Side-chain recognition between a minibinder and a cupin domain

The target is an (S)-ureidoglycine aminohydrolase cupin domain-containing protein, and the sequence used here may represent one domain of it. The site combines largely hydrophobic strands with neighboring loops, including the stretch near the N terminus. The binder is a helical miniprotein of 94 residues.

Target sequence: MPGLIRKSFDSPEETRPFEDGKGQLQLVHMEGGGVGRATFEPGWKWSEHVKPIAQTDSCQAAHKGYFVSGRMKVVMDDGEEMEYGPGDFAVIPPGHDAWTVGDEACVVIDWQGFSDYAKR

Starting binder: SEDEEFYEALEMLSEKELRAIMAELGVSEEEINAMLRVMLAFYLLEREGYKGMTIKTAKKIVGMFFPGEEKRMEAKFEKAVKRIIEKMKEKLAS

Structure prediction before any mutation:
Amino acid sequence: MPGLIRKSFDSPEETRPFEDGKGQLQLVHMEGGGVGRATFEPGWKWSEHVKPIAQTDSCQAAHKGYFVSGRMKVVMDDGEEMEYGPGDFAVIPPGHDAWTVGDEACVVIDWQGFSDYAKR
Amino acid sequence: SEDEEFYEALEMLSEKELRAIMAELGVSEEEINAMLRVMLAFYLLEREGYKGMTIKTAKKIVGMFFPGEEKRMEAKFEKAVKRIIEKMKEKLAS
Repeated sequence: MPGLIRKSFDSPEETRPFEDGKGQLQLVHMEGGGVGRATFEPGWKWSEHVKPIAQTDSCQAAHKGYFVSGRMKVVMDDGEEMEYGPGDFAVIPPGHDAWTVGDEACVVIDWQGFSDYAKR
Repeated sequence: SEDEEFYEALEMLSEKELRAIMAELGVSEEEINAMLRVMLAFYLLEREGYKGMTIKTAKKIVGMFFPGEEKRMEAKFEKAVKRIIEKMKEKLAS
């Protein structure tokens, strides 16, 4: 079927798993930029499951994300905290840690910051 | 509904067609890229059965990509959506 989209997150152009099976980032590209769907399983924490890959003291990606489902806590390097849930749009600067809240996976669409995120 | 017609248009029109429509409305290349990336994300999620993938939500996200310009960008997005749906209907009628 011709149209804008012949892509799917179920058949992504790239998948980047987090450590210990705690989720993945699935990437779809188009002219002018791309889109990521990040799935953060219960128990996911950036400093446990992405830090071994990124090898930085904290996450240095700047994110523009929309929270589709689940909940996440984000803590900035300066100690500012925020919790996001379904329907929230977040702009998250470089320099943070984060973790999934509760027993549901946190699903986020990310338009910025996935270029090197969890890239081995 | 307008949401349903929009997603039908995204299924039917190519990325090049969508870019041309937005360019005719005076939307800049940077703004077109942001709009298409939001449209792509929402289209894929809607096809997977996620709820709340509405034009109303998409336009708010587009606006947030341009701090200080949110209302202007929301208005541009609304015009783009209406024109995209119109172009789909013209194509179906031919």

All structures and effects on binding described here are computed estimates, untested by experiment.

In the starting design, binder helix 3 lies against target I5, F9, V28, M30, I109 and W111. Helix 2 reaches target L4 and E31, while helix 4 meets the target's aromatic Y66, F89 and W111. Each step makes one or more replacements in the running best, which is initially the starting design.

1. R19T/L40F/L44G/F65Q alters an arginine hydrogen-bonded to the backbone of target E31, and three hydrophobic residues that together touch target F9, V28, M30, F89 and W111. This variant is predicted to bind far less tightly than the running best and is dropped. It has no reliable bound arrangement. Lost hydrophobic surface is a plausible cause, though no single replacement can be blamed.

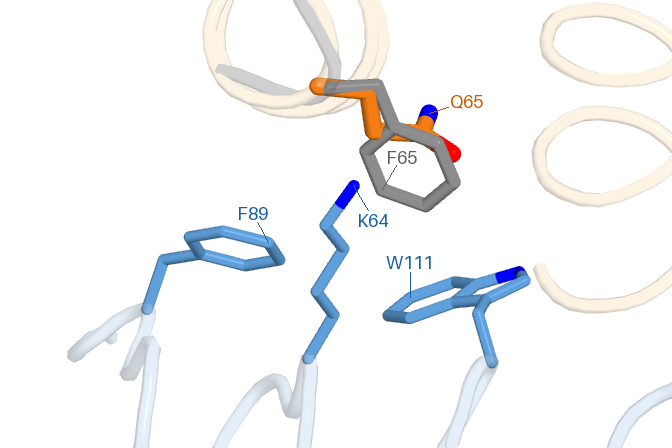
F65Q is overlaid on the earlier pose, with the old side chain gray, the new one orange and target K64, F89 and W111 blue. Dashes in these pictures mark polar contacts in a single prediction; the text counts only contacts that most of the models share.

2. L36A/L40K/E48R/F65Y changes two leucines on target M30, a glutamate paired with target R37, and the phenylalanine on target F89 and W111. The binder is expected to underperform the running best by a wide margin and is set aside. Its placement is uncertain. Lysine on a nonpolar patch and arginine facing another arginine could both be costly.

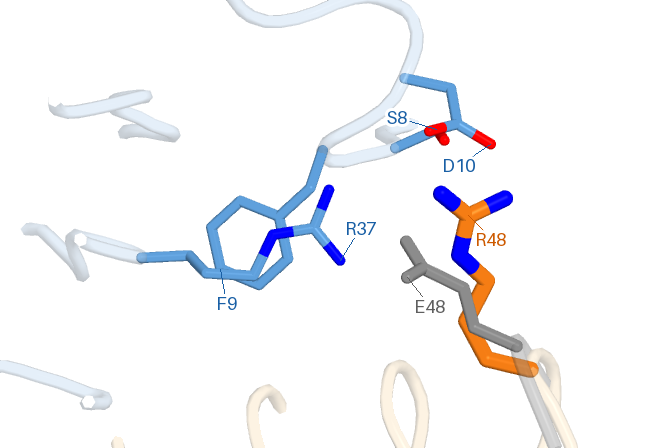
E48R is overlaid on the earlier pose near target F9, D10 and R37.

3. In S14T/R37G/R47K/F65M, binder S14 and R47 only graze target G3 and I5, respectively, and F65 touches target F89 and W111. Binder R37 lies against target M30, G33 and W111, hydrogen-bonding to the backbones of G34 and W111. The variant is modeled to stick better than the running best and takes its place. Binder G37 keeps the main-chain bond to target W111, and T14 and K47 make little contact. M65 retains both aromatic partners and adds a backbone hydrogen bond to target K64, while binder N33 bonds to the backbone of target G32. A closer fit may explain the gain, which this step alone cannot assign to one replacement.

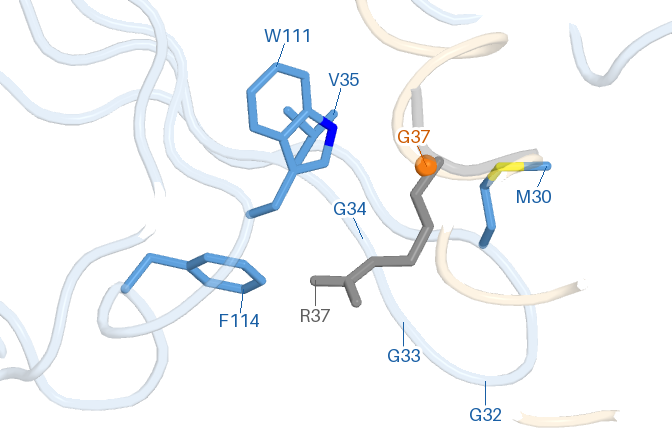
R37G is shown with target M30, G32, G33, G34 and W111.

4. L45I replaces a leucine touching target F9 and I109. By the model's reckoning, this is a weaker binder than the running best, so leucine stays. Isoleucine keeps target I109 but trades F9 for Y66 and V68. Binder M53 gains target Y66, while binder L44 and I61 lose target V28 and W111, respectively. Branching nearer the backbone seems to disturb packing beyond the replaced residue.

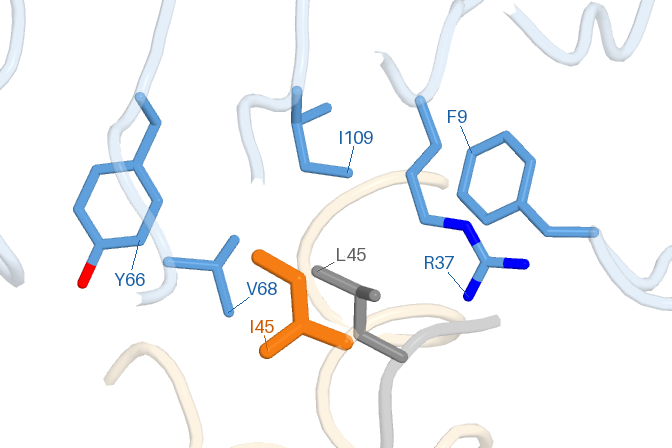
L45I is shown with target F9, Y66, V68 and I109.

5. G37R restores arginine where the binder's glycine offers only a backbone hydrogen bond to target W111. The variant is predicted to bind less tightly than the running best, and glycine is retained. Arginine recovers its earlier contacts, but binder E15 and N33 lose their hydrogen bonds to the backbones of target E31 and G32. This isolates a benefit of glycine, probably that it lets the target loop settle against the binder.

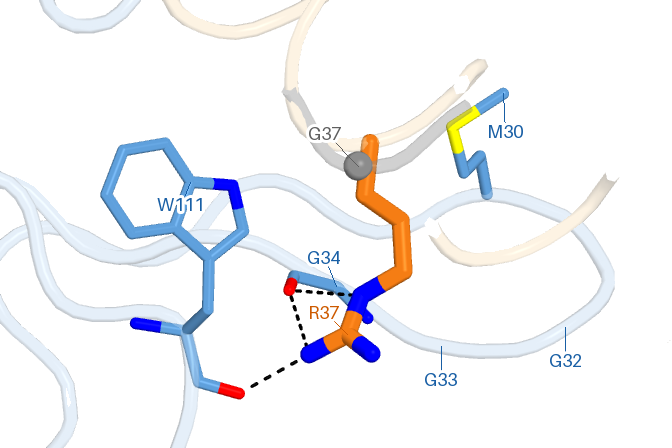
G37R is shown with target M30, G32, G33, G34 and W111.

6. L13R/R19K/L36E/L44A changes a leucine skimming target G3 and L4, the arginine bonded to target E31, the leucine on target M30, and the leucine against target K7, S8, F9 and V28. The binder is computed to fall far short of the running best and is discarded. No dependable pose emerges. A charge beside target M30 and a cavity beside F9 may both contribute.

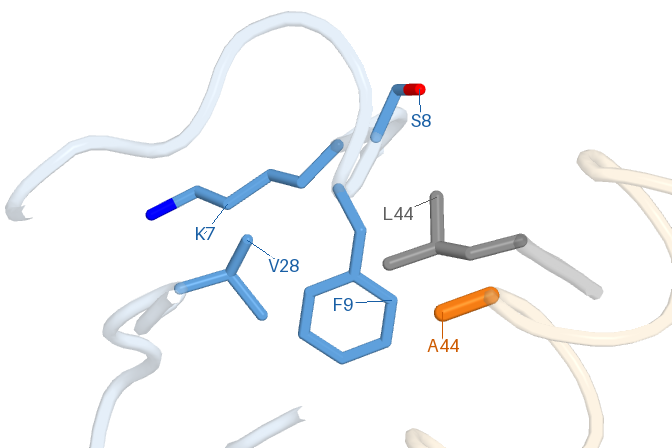
L44A is shown with target K7, S8, F9 and V28.

7. I85L alters a helix 5 residue with no lasting target contact. The binder bearing it is expected to stick about as well as the running best, which is unchanged. Leucine also stays clear of the target, consistent with a conservative exchange outside the interface.

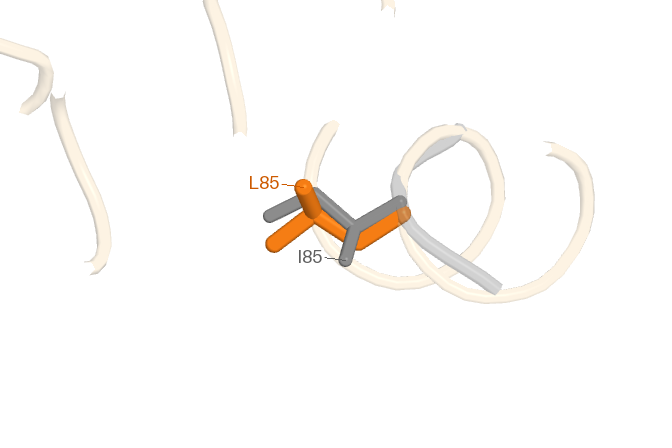
I85L is shown with no target residue near enough to draw.

8. A41V enlarges an alanine resting against target V35 and W111. The model makes this a much weaker binder than the running best, and alanine stays. The variant cannot be placed reliably. The space beside the tryptophan probably accommodates a methyl group but not a branched side chain.

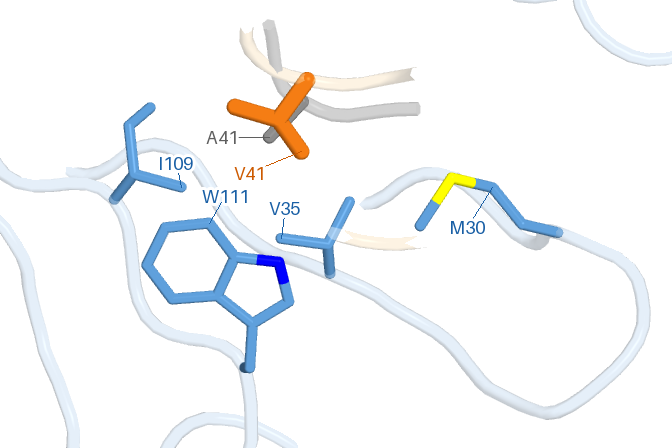
A41V is shown with target M30, V35, I109 and W111.

9. E15R reverses the charge of a glutamate that touches target M30 and E31 and bonds to the E31 backbone, despite the nearby like charge. The variant is predicted to bind far less tightly than the running best and is dropped. There is no trustworthy pose to explain why. The glutamate's hydrogen bond and fit may outweigh the apparent repulsion.

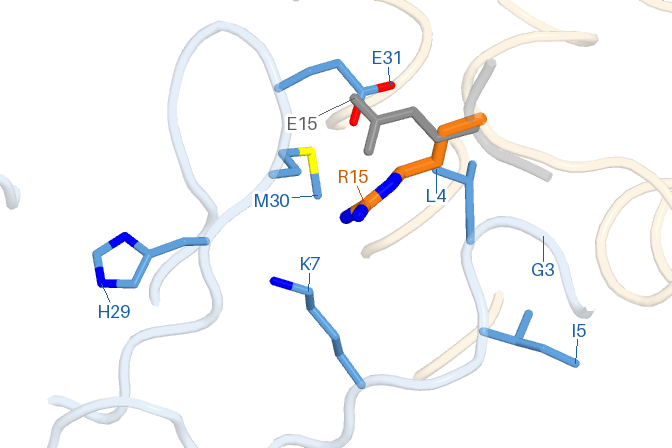
E15R is shown with target L4, K7, H29, M30 and E31.

10. L36F replaces a leucine lying on target M30. The binder is predicted to outbind the running best and is carried forward. Phenylalanine touches target L4 as well as M30, and binder R19 gains a salt bridge to target E31, although binder N33 loses its bond to target G32. The broader ring probably helps by spanning two nonpolar parts of the site.

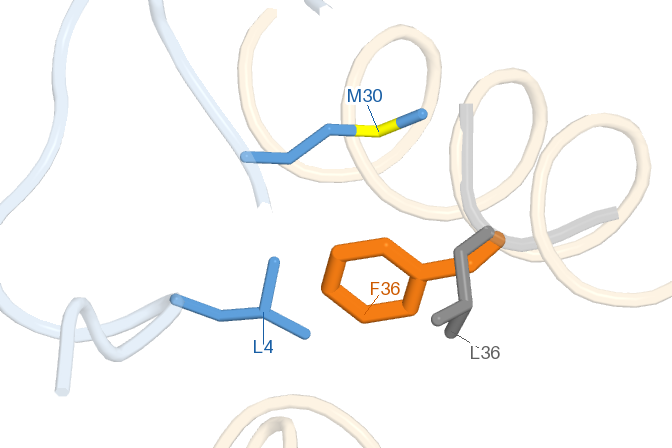
L36F is shown with target L4 and M30.

11. L40Y changes a leucine seated on target M30 and V35. The binder bearing it is modeled to stick far worse than the running best, so leucine remains. Tyrosine keeps target M30 but exchanges V35 for K7, suggesting that its larger, polar-tipped ring does not fit the leucine's seat.

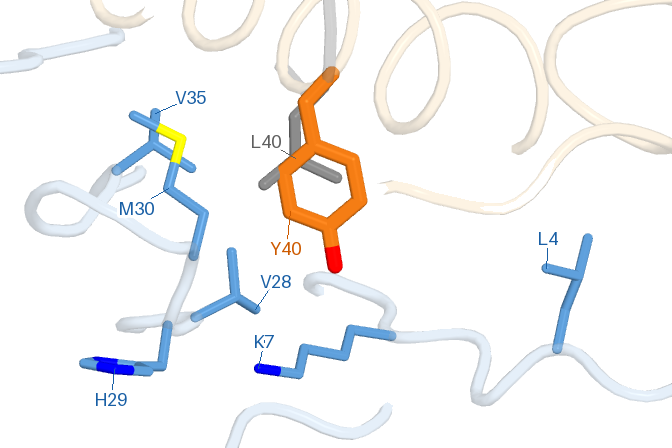
L40Y is shown with target K7, V28, M30 and V35.

12. M64A shortens a methionine touching target F89. By the model's reckoning, the variant is about as good a binder as the running best, and it is not adopted. Alanine still reaches target F89, and binder E11 gains a main-chain hydrogen bond with target G3. The methionine's extra length appears to add little.

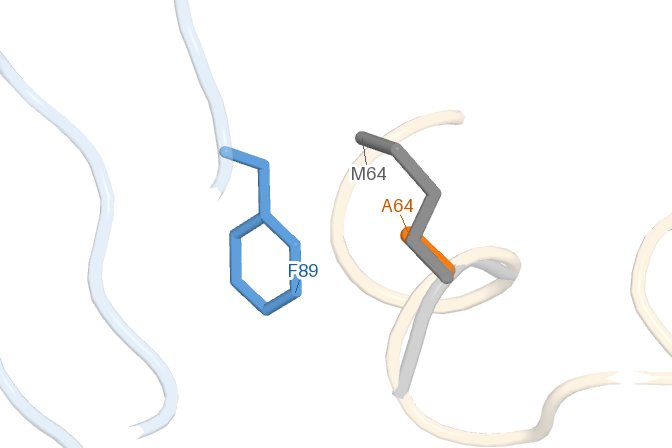
M64A is shown with target F89.

13. V38A trims a valine in contact with target W111. This variant is predicted to bind much less tightly than the running best, and valine is kept. Alanine scarcely reaches the tryptophan. Among other rearrangements, binder Y50 switches its hydrogen bond from target R37 to Y66, and binder T57 leaves that tyrosine. Contacts gained elsewhere apparently cannot compensate for poorer coverage of target W111.

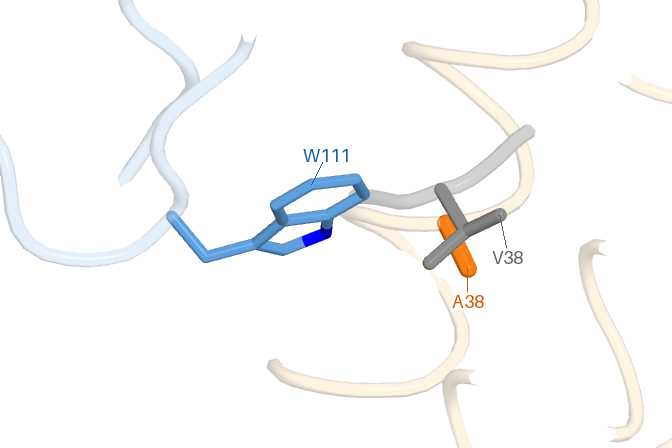
V38A is shown with target W111.

14. E11S replaces a helix 1 glutamate that just brushes target I5. The binder is expected to outbind the running best and succeeds it. Serine makes only a glancing contact with target L4, so the contacts do not explain the gain.

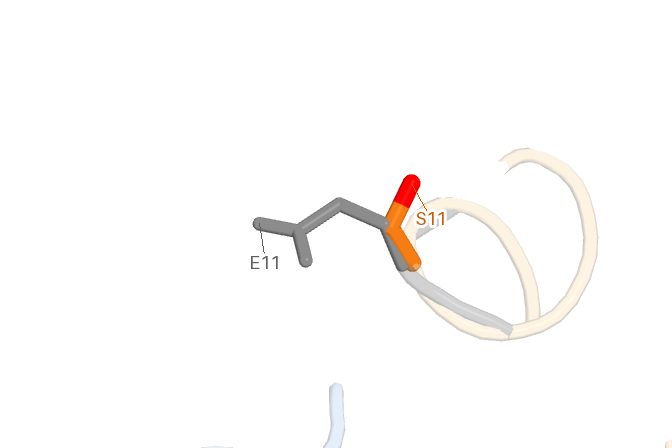
E11S is shown with no target residue within drawing distance.

15. L13K/N33R/V38F/L40V changes a leucine grazing target L4, an asparagine on target G32, the valine on target W111, and the leucine now against target I5, M30 and V35. The binder is computed to stick far worse than the running best and is set aside. Its position on the target is unresolved. Crowding at target G32 and W111 is one possible cause, but the effects cannot be separated.

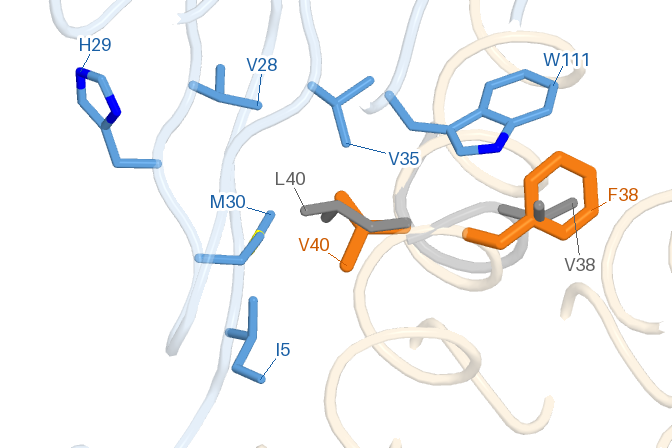
L40V and V38F are shown with target I5, M30, V35 and W111.

16. L13I/R19K/L45M/M64L alters the leucine near target L4, the arginine salt-bridged to target E31, the leucine on target F9 and I109, and the methionine on target F89. The model finds a far weaker binder than the running best, and none of these replacements is kept. Binder I13 gains a main-chain bond with target L4, and L64 still meets target F89. However, binder K19 hardly reaches target E31, binder E15 loses its bond to that residue, and binder M45 trades target F9 for V68. These losses may explain why conservative replacements together cost so much.

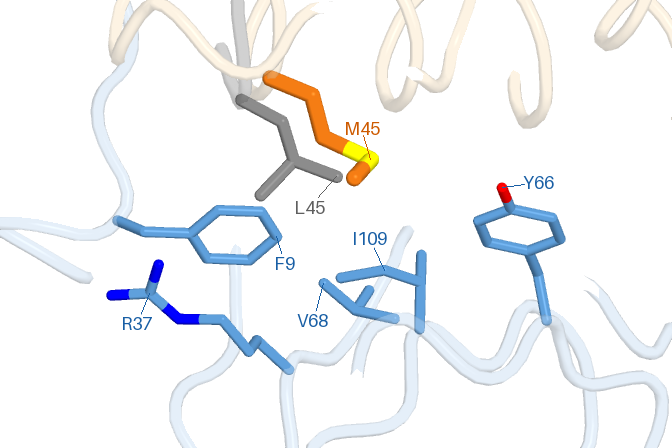
L45M is shown with target F9, Y66, V68 and I109.

17. M12I/F42M/Y43W/L44M changes two residues in marginal contact with target L4 and Y66, a tyrosine on target I5, and the leucine on target K7, F9 and V28. The variant is predicted to bind far less tightly than the running best and is discarded. No well-defined complex results. Disturbed packing at binder positions 43 and 44 is a reasonable but unproven explanation.

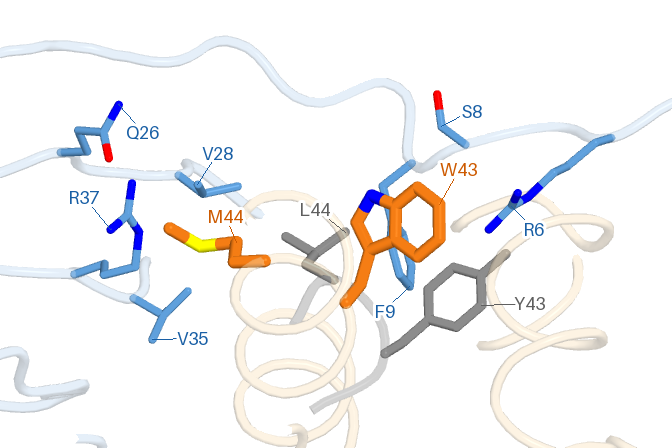
L44M and Y43W are shown with target R6, S8, F9 and V28.

18. N33F replaces the asparagine lying against target G32. The binder is expected to underperform the running best, so asparagine stays. The ring touches target G32 and G33, and the binder shifts. Binder F36 and L40 gain contacts, but T14 leaves target G3 and R19 loses its salt bridge to target E31. Making room for the ring seems to cost more than the new packing returns.

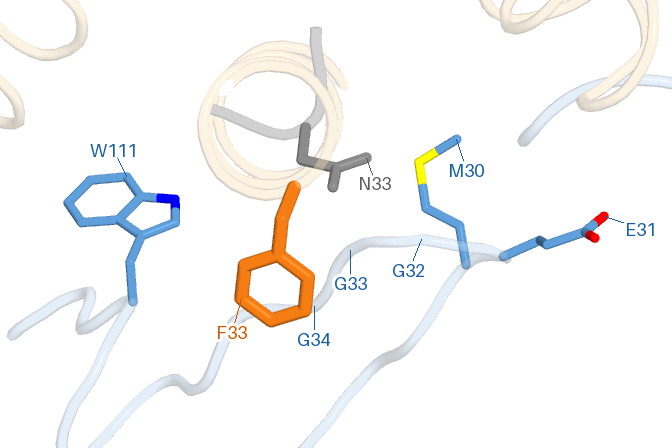
N33F is shown with target M30, E31, G32 and G33.

19. T14L/E15F/Y43I/M64F alters the threonine on target G3 and L4, the glutamate bonded to target E31, the tyrosine on target I5, and the methionine on target F89. The binder is modeled to stick much worse than the running best and is dropped. Its contacts cannot be read with confidence. Phenylalanine cannot supply the glutamate's side-chain hydrogen bond, which may be part of the cause.

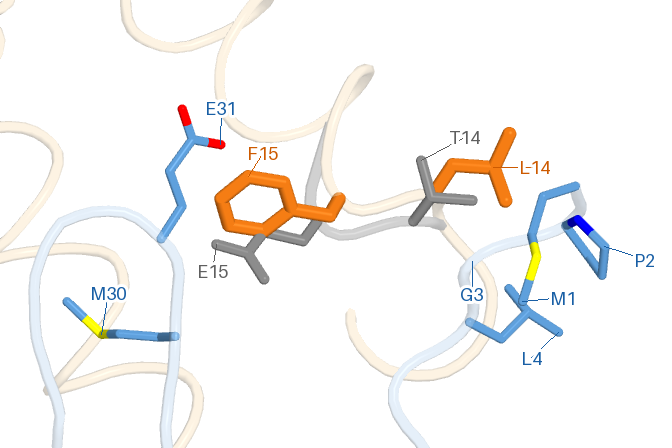
E15F and T14L are overlaid on the earlier pose near target G3, L4, M30 and E31.

The best design overall comes from step 14 and carries E11S/S14T/L36F/R37G/R47K/F65M. It is predicted to bind far better than the starting design, with a confidently modeled interface.

Final binder: SEDEEFYEALSMLTEKELRAIMAELGVSEEEINAMFGVMLAFYLLEKEGYKGMTIKTAKKIVGMMFPGEEKRMEAKFEKAVKRIIEKMKEKLAS

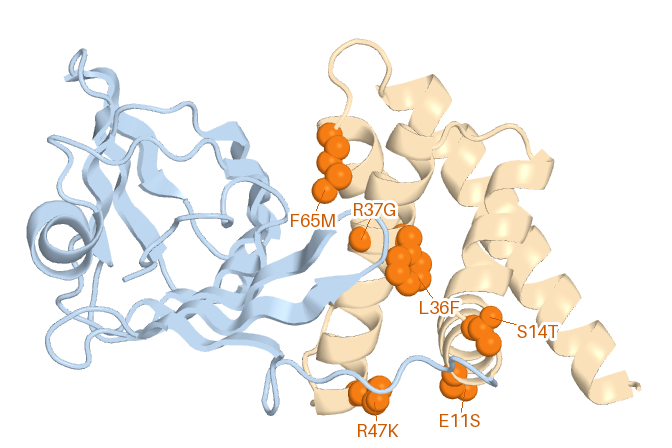
The final complex shows the target in pale blue and the binder in pale orange, with side chains that differ from the start as orange spheres.

Against this target, the predictions favor a closely fitted hydrophobic face on binder helix 3. Around target W111, they prefer glycine at binder position 37, valine at 38 and alanine at 41. Phenylalanine at 36 spans target M30 and the N-terminal stretch, while leucines at 40, 44 and 45 cover target F9, V28, M30, V35 and I109. On binder helix 4, I61 and M65 meet target F89 and W111, and position 64 tolerates alanine. The evidence for binder L44 and M65 comes only from combined replacements, and I61 is never varied.

At the rim, the favored design keeps binder E15 and R19 against target E31, and binder E48 and Y50 against target R37. Serine is preferred to glutamate at binder position 11 for reasons that remain unclear. The predictions argue against added bulk at binder positions 33, 37, 40 and 41, a smaller side chain at 38, isoleucine at 45 and charge reversal at 15. Extra contacts appear to be of little value here when they unsettle those already in place.